# Designing a minibinder for a carbohydrate kinase

The target is a carbohydrate kinase from Enterobacteriaceae, or possibly one domain of it.

Target sequence: MKFERHHEILKRLSKFGSVKVSDLSNSLNVTKETIRSDLNELARLGYLTRYHGGAFIVLDSLDTIAKK

Starting binder: SEEEIEAYIDDFRLLKRQLQKLARKADENPELALNNMVNAGVNVLGDYDEEYAEEIESLVERLQRKGMSPMDIIKILVDFIIEIIDRLLAELEQ

Structure prediction before any mutation:
Amino acid sequence: MKFERHHEILKRLSKFGSVKVSDLSNSLNVTKETIRSDLNELARLGYLTRYHGGAFIVLDSLDTIAKK
Amino acid sequence: SEEEIEAYIDDFRLLKRQLQKLARKADENPELALNNMVNAGVNVLGDYDEEYAEEIESLVERLQRKGMSPMDIIKILVDFIIEIIDRLLAELEQ
Repeated sequence: MKFERHHEILKRLSKFGSVKVSDLSNSLNVTKETIRSDLNELARLGYLTRYHGGAFIVLDSLDTIAKK
Repeated sequence: SEEEIEAYIDDFRLLKRQLQKLARKADENPELALNNMVNAGVNVLGDYDEEYAEEIESLVERLQRKGMSPMDIIKILVDFIIEIIDRLLAELEQ
């Protein structure tokens, strides 16, 4: 559900470094509005950096924490 | 539309910043940094014009076929993408 969808988004970010709203909408079979809401929420929590078409991985905090 | 153009301008500026951050940390994991740079460039610039995605992918393939290290490819790729960004920003902000 929402938790599983957020996990998949963060997994793809970890693997690819960026995601597009259109690609996530198509592959996860949900509306673009749902993906935008998810990305906005994850950005507020500090897990990603938003751009208008998608999101980038956060490099300053998550990479440092994960390496430890 | 004017709103779409401003959204692209904002996204190109964010891409430039992200590439610079990736370049600063690239020595920690060069293969991951290169992959992330390619994906970021393809996603943002390719969404604007798919020929840029093709250019980015073609450049990296050629450099890899020459046997260049990921760190050397990164230096060339960052300059290449930033030049595209700067040209697009100059055109769109007129």

Every structure and outcome here comes from a model's predictions, not from measurement.

## Design 1: Phe15 and Leu40

The binder gets phenylalanine in place of Leu15 and leucine in place of Ala40. Both original residues rest on the target's Phe56. By the model, this design is less likely to bind than the start, which remains the running best. Leu40 still meets Phe56, but Phe15 only grazes it, suggesting little room for extra bulk.

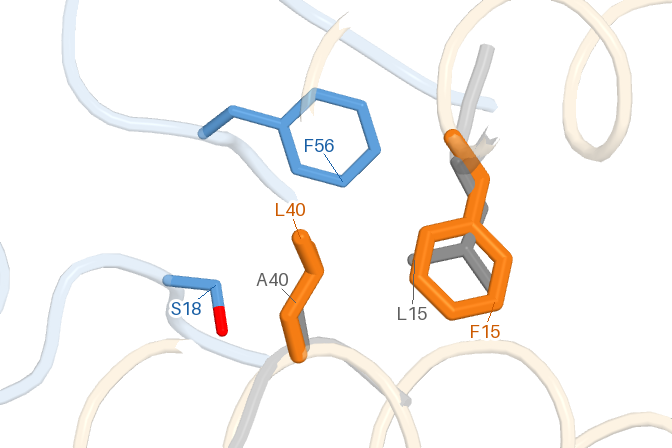
Leu40 and Phe15 near target Ser18 and Phe56, with old side chains gray, new ones orange and target residues blue. Throughout, dashed lines are the polar contacts of just the one model drawn; the text follows the consensus of the predictions, so the two can differ.

## Design 2: Tyr39 and Ile44

Next come tyrosine in place of Asn39, which hydrogen-bonds to the target's Phe16 backbone, and isoleucine in place of Val44, which touches target Tyr51 and Phe56. Predicted binding is far weaker. Ile44 keeps both contacts, while Tyr39 lies against target Phe16 and Ser18 without the backbone bond, a plausible cost.

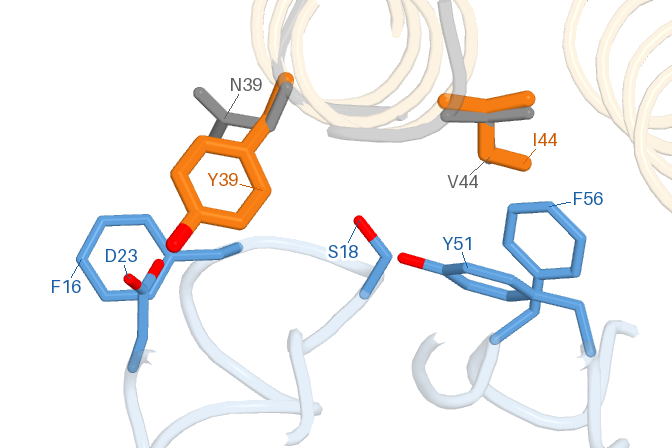
Tyr39 and Ile44 with target Phe16, Ser18, Tyr51 and Phe56.

## Design 3: Ile15 and Leu21

This design has isoleucine in place of Leu15, beside target Phe56, and leucine in place of Lys21, which touches target Leu59 and forms a salt bridge with Asp60. It is predicted to bind more weakly. The hydrophobic contacts survive, so the lost charge pair may be responsible.

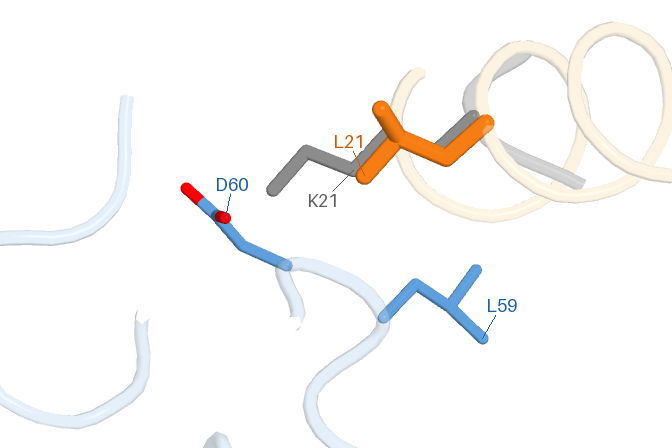
Leucine in place of Lys21, near target Leu59 and Asp60.

## Design 4: Gly7 and Thr11

Glycine goes in place of Ala7, and threonine in place of Asp11. Both originals touch target His52; Asp11 also meets target Tyr51 and hydrogen-bonds to His52 and Gly53. The model finds binding far less likely and cannot place the binder reliably. Both newcomers may weaken the helix, but there are no contacts to interpret.

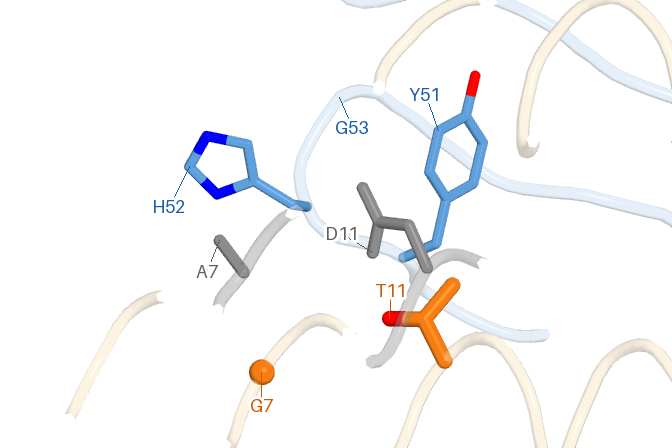
The Gly7 and Thr11 substitutions, with target Tyr51, His52 and Gly53.

## Design 5: Glu10 and Leu39

Here the binder has glutamate in place of Asp10, a neighbor of target His52, and leucine in place of Asn39, which bonds to target Phe16. It is predicted to bind far more weakly. Glu10 finds no lasting partner, and Leu39 touches Phe16 but cannot hydrogen-bond through its side chain. Either loss could matter.

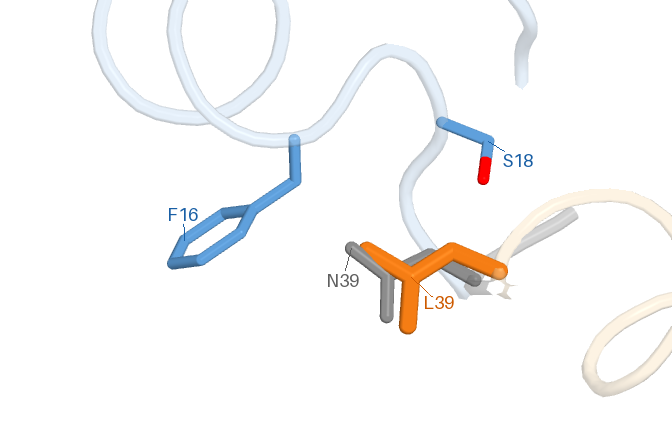
Leucine in place of Asn39, near target Phe16 and Ser18.

## Design 6: Phe18 and Asn40

The substitutions are phenylalanine in place of Gln18 and asparagine in place of Ala40. Both originals contact target Phe56, and Gln18 bonds to the target's Ile57 backbone. Binding is far less likely, by the model.

On the target, Phe18 covers Phe56, Ile57 and Leu59, and Asn40 hydrogen-bonds to Ser18, gains that do not explain the drop. Asn40 may be crowded, and binder Glu28 now nears target Asp63, a possible repulsion.

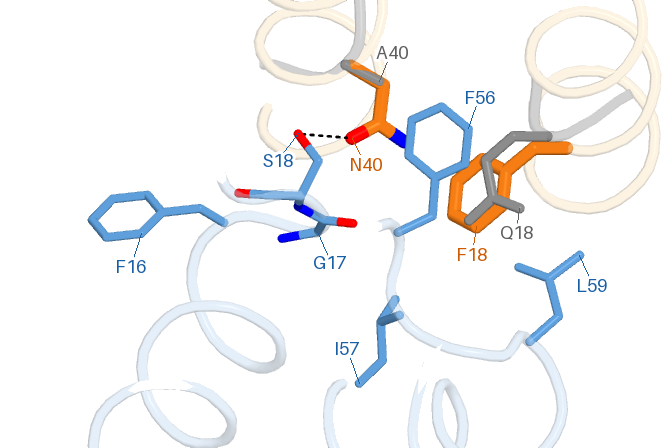
Phe18 and Asn40 with target Ser18, Phe56, Ile57 and Leu59.

## Design 7: Gly36 and Ser43

Glycine stands in place of Asn36, which touches target Gly17, and serine in place of Asn43, which bonds to target Ser18 and leans on Lys20. Predicted binding weakens sharply.

Gly36 loses contact, while Ser43 keeps the bond and meets target Tyr51. The binder shifts and gives up hydrogen bonds to the target backbone at Ile57 and Leu59, so the asparagines may help position it.

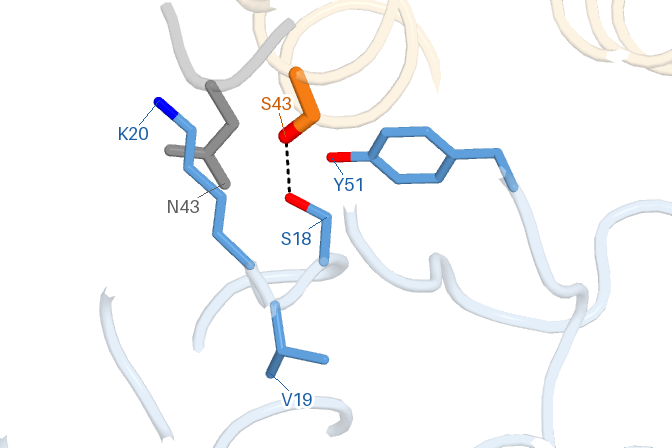
Serine in place of Asn43, near target Ser18, Lys20 and Tyr51.

## Design 8: Asn7 and Arg57

The starting binder now takes asparagine in place of Ala7, which touches target His52, and arginine in place of Glu57, on the third helix and without a lasting target contact. The design is predicted to bind more tightly and becomes the running best.

Asn7 adds a hydrogen bond to His52, while Arg57 stays out of contact. That bond is the likelier explanation, though neither substitution is tested alone.

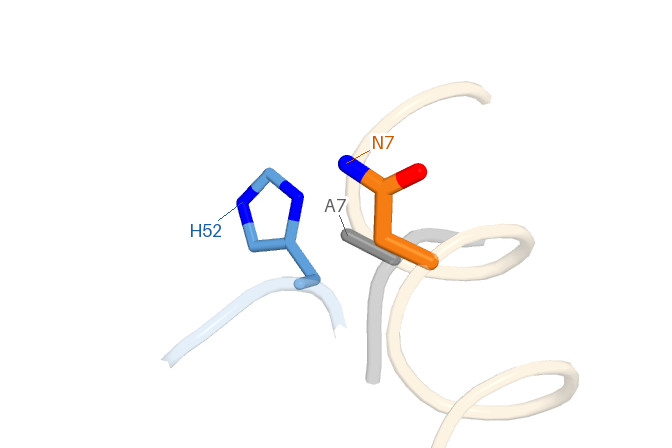
Asparagine in place of Ala7, beside target His52.

## Design 9: Asn11 and Phe18

This design puts asparagine in place of Asp11, which contacts target Tyr51 and His52, and phenylalanine in place of Gln18, which touches target Phe56 and Leu59 and bonds to Ile57. By the model, it is more likely to bind, and both substitutions join the running best.

Asn11 keeps the aspartate's contacts, and binder Asp10 gains a hydrogen bond to His52. Phe18 trades a backbone bond for hydrophobic contact across Phe56, Ile57 and Leu59. Both changes may help, and the result casts suspicion on Asn40 in design 6.

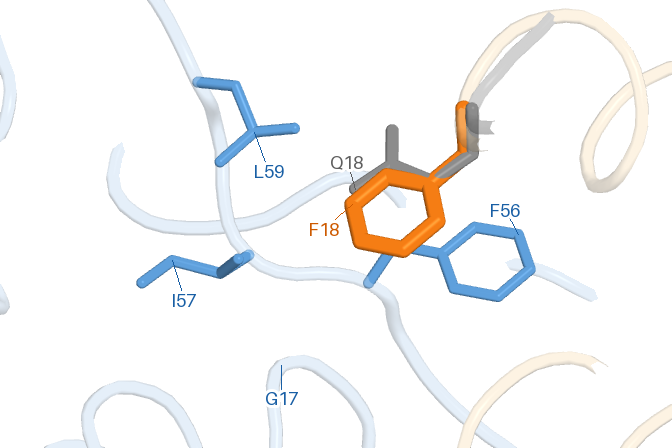
Phenylalanine in place of Gln18, near target Phe56, Ile57 and Leu59.

## Design 10: Ser40 and Ile89

Serine goes in place of Ala40, against target Phe56, and isoleucine in place of Leu89, outside the interface. Predicted binding is essentially unchanged, and neither is kept. Ser40 still touches Phe56 and adds a hydrogen bond to target Ser18, which may only repay the cost of taking its hydroxyl out of water.

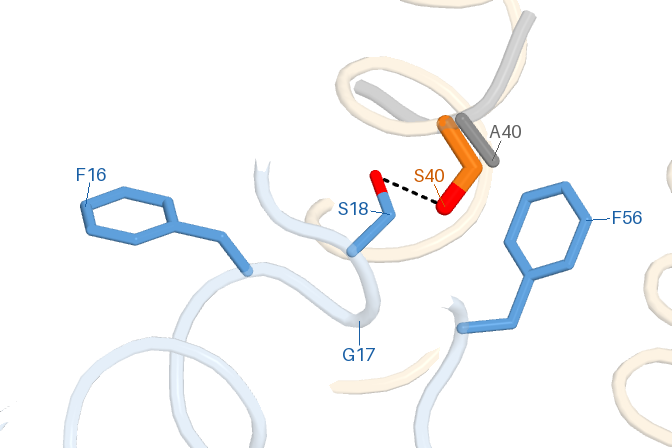
Serine in place of Ala40, near target Ser18 and Phe56.

## Design 11: Asp11 and Arg35

The binder receives aspartate in place of Asn11 and arginine in place of Asn35. These asparagines bond to the target backbone at His52 and Lys15, respectively. The model rates binding less likely. Both bonds persist, but binder Asp10 loses its hydrogen bond to His52, perhaps disturbed by a second negative charge next door.

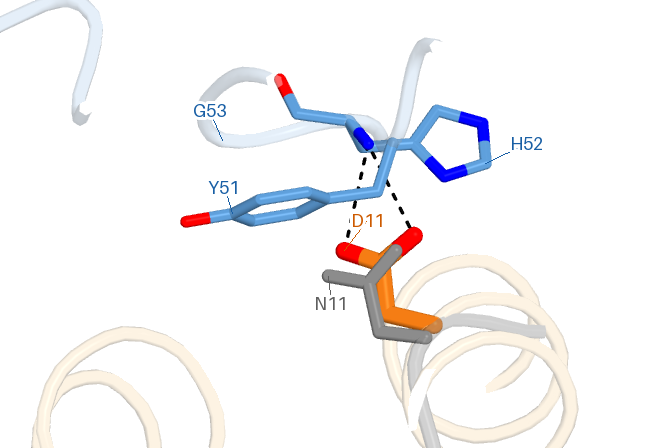
Aspartate in place of Asn11, near target Tyr51, His52 and Gly53.

## Design 12: Ala18 and Asn47

Alanine goes in place of Phe18, which spans target Phe56, Ile57 and Leu59, and asparagine in place of Asp47, the salt-bridge partner of target Lys20. The design is far less likely to bind, by the model, and no dependable arrangement emerges. Removing the ring, the charge or both could account for this.

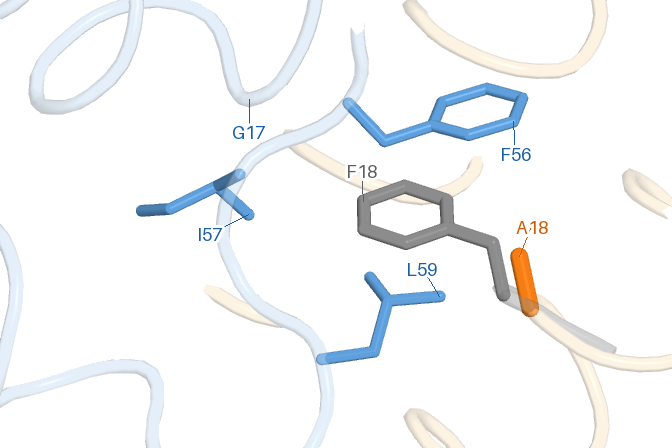
Alanine in place of Phe18, with target Phe56, Ile57 and Leu59.

## Design 13: His8 and Asp11

This pair is histidine in place of Tyr8, which has no regular target partner, and aspartate in place of Asn11, beside target Tyr51 and His52. Binding is predicted to weaken. His8 also stays out of contact, and binder Asp10 again loses its His52 bond, pointing toward Asp11 as the cause.

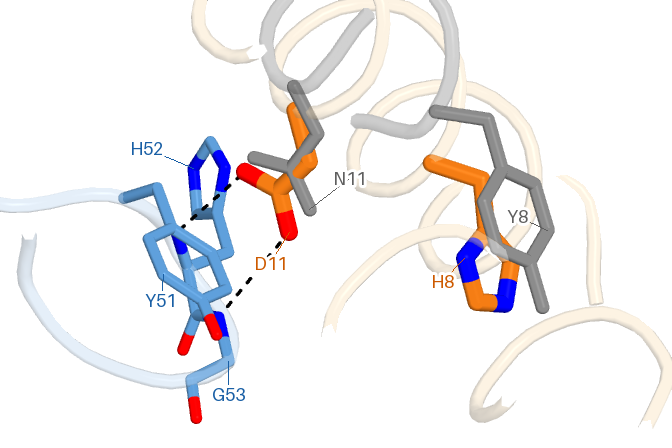
His8 and Asp11 with target Tyr51, His52 and Gly53.

## Design 14: Asp11 and Phe25

Aspartate in place of Asn11, at target His52, comes with phenylalanine in place of Lys25, which rests on target Leu59. The model makes this a less likely binder. Phe25 meets target Leu62 instead, and the bond from binder Asp10 to His52 disappears, possibly the more important change.

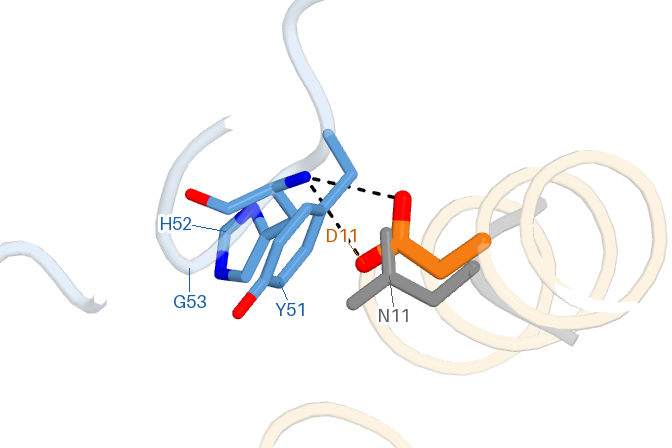
The Asp11 substitution beside target Tyr51, His52 and Gly53.

## Design 15: Asp11 and Arg39

Here aspartate sits in place of Asn11 and arginine in place of Asn39, residues that bond to the target backbone at His52 and Phe16, respectively. The design is predicted to bind more weakly. Arg39 touches Phe16 without the bond, binder Asn36 loses its bond to target Gly17, and binder Asp10 leaves His52 altogether. Both substitutions may contribute.

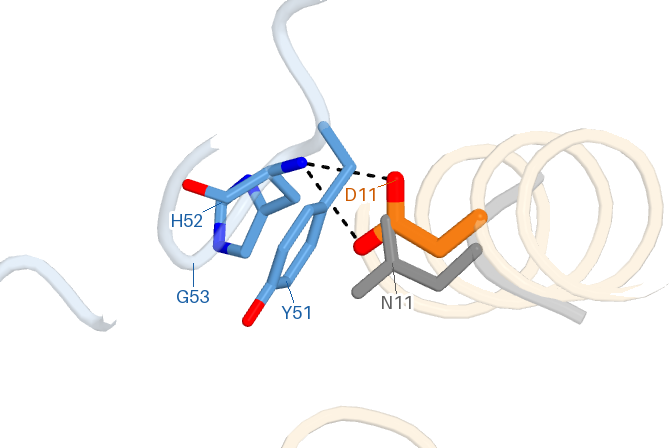
Target Tyr51, His52 and Gly53 around the Asp11 substitution.

## Design 16: Leu7 and Gln18

Leucine goes in place of Asn7, which hydrogen-bonds to target His52, and glutamine in place of Phe18, which covers target Phe56, Ile57 and Leu59. Predicted binding is far weaker. Leu7 touches His52 without bonding, and Gln18 regains the Ile57 backbone bond but no longer lies against that residue. The lost polar bond and lost ring are both plausible causes.

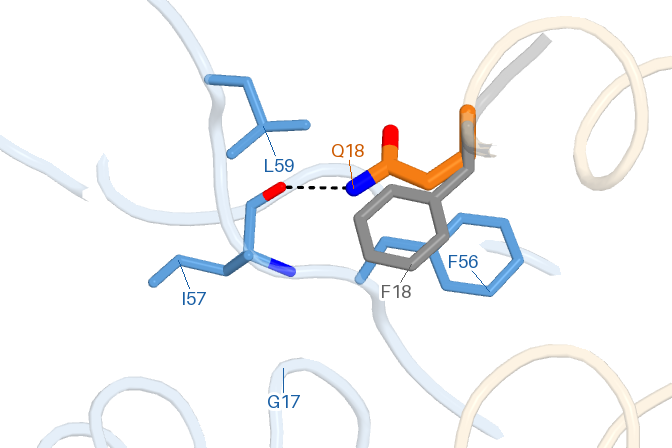
Glutamine in place of Phe18, near target Phe56, Ile57 and Leu59.

## The overall best

Design 9 is the best, carrying Asn7, Asn11, Phe18 and Arg57. By the model, it is far more likely to bind than the start, and its interface is confidently predicted.

Final binder: SEEEIENYIDNFRLLKRFLQKLARKADENPELALNNMVNAGVNVLGDYDEEYAEEIRSLVERLQRKGMSPMDIIKILVDFIIEIIDRLLAELEQ

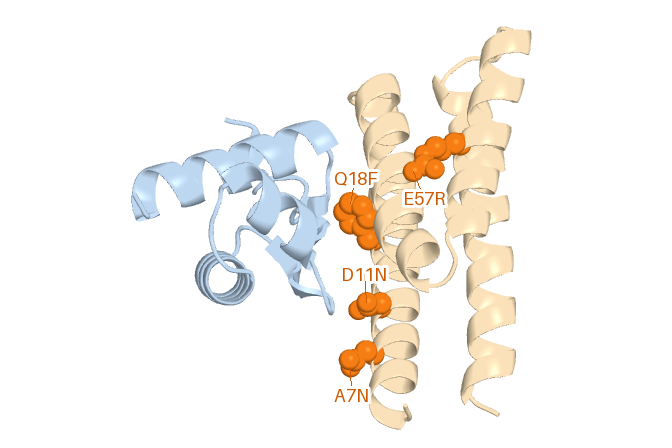
The final complex, with the target pale blue, the binder pale orange and substituted side chains as orange spheres.

## What this target wants

The binder's first two helices carry the interface. Because substitutions come in pairs, preferences at single positions are inferences.

Around target His52, the predictions favor hydrogen-bonding side chains with limited negative charge: binder Asn7, Asp10 and Asn11. The target's hydrophobic surface of Tyr51, Phe56, Ile57 and Leu59 suits an aromatic ring at binder position 18, supported by Leu14, Leu15, Leu22 and Val44, with small alanine or serine at 40.

Along target Lys15 to Ser18, the favored binder keeps asparagines at 35, 36, 39 and 43, mostly bonding to backbone. It also keeps Asp47 opposite target Lys20, and Lys21, which pairs with target Asp60 in the starting design.

The predictions argue against aspartate at binder position 11, leucine or asparagine at 40, stripping the ring from 18, shortening 36 and 43 together, and sacrificing the backbone hydrogen bond at 39.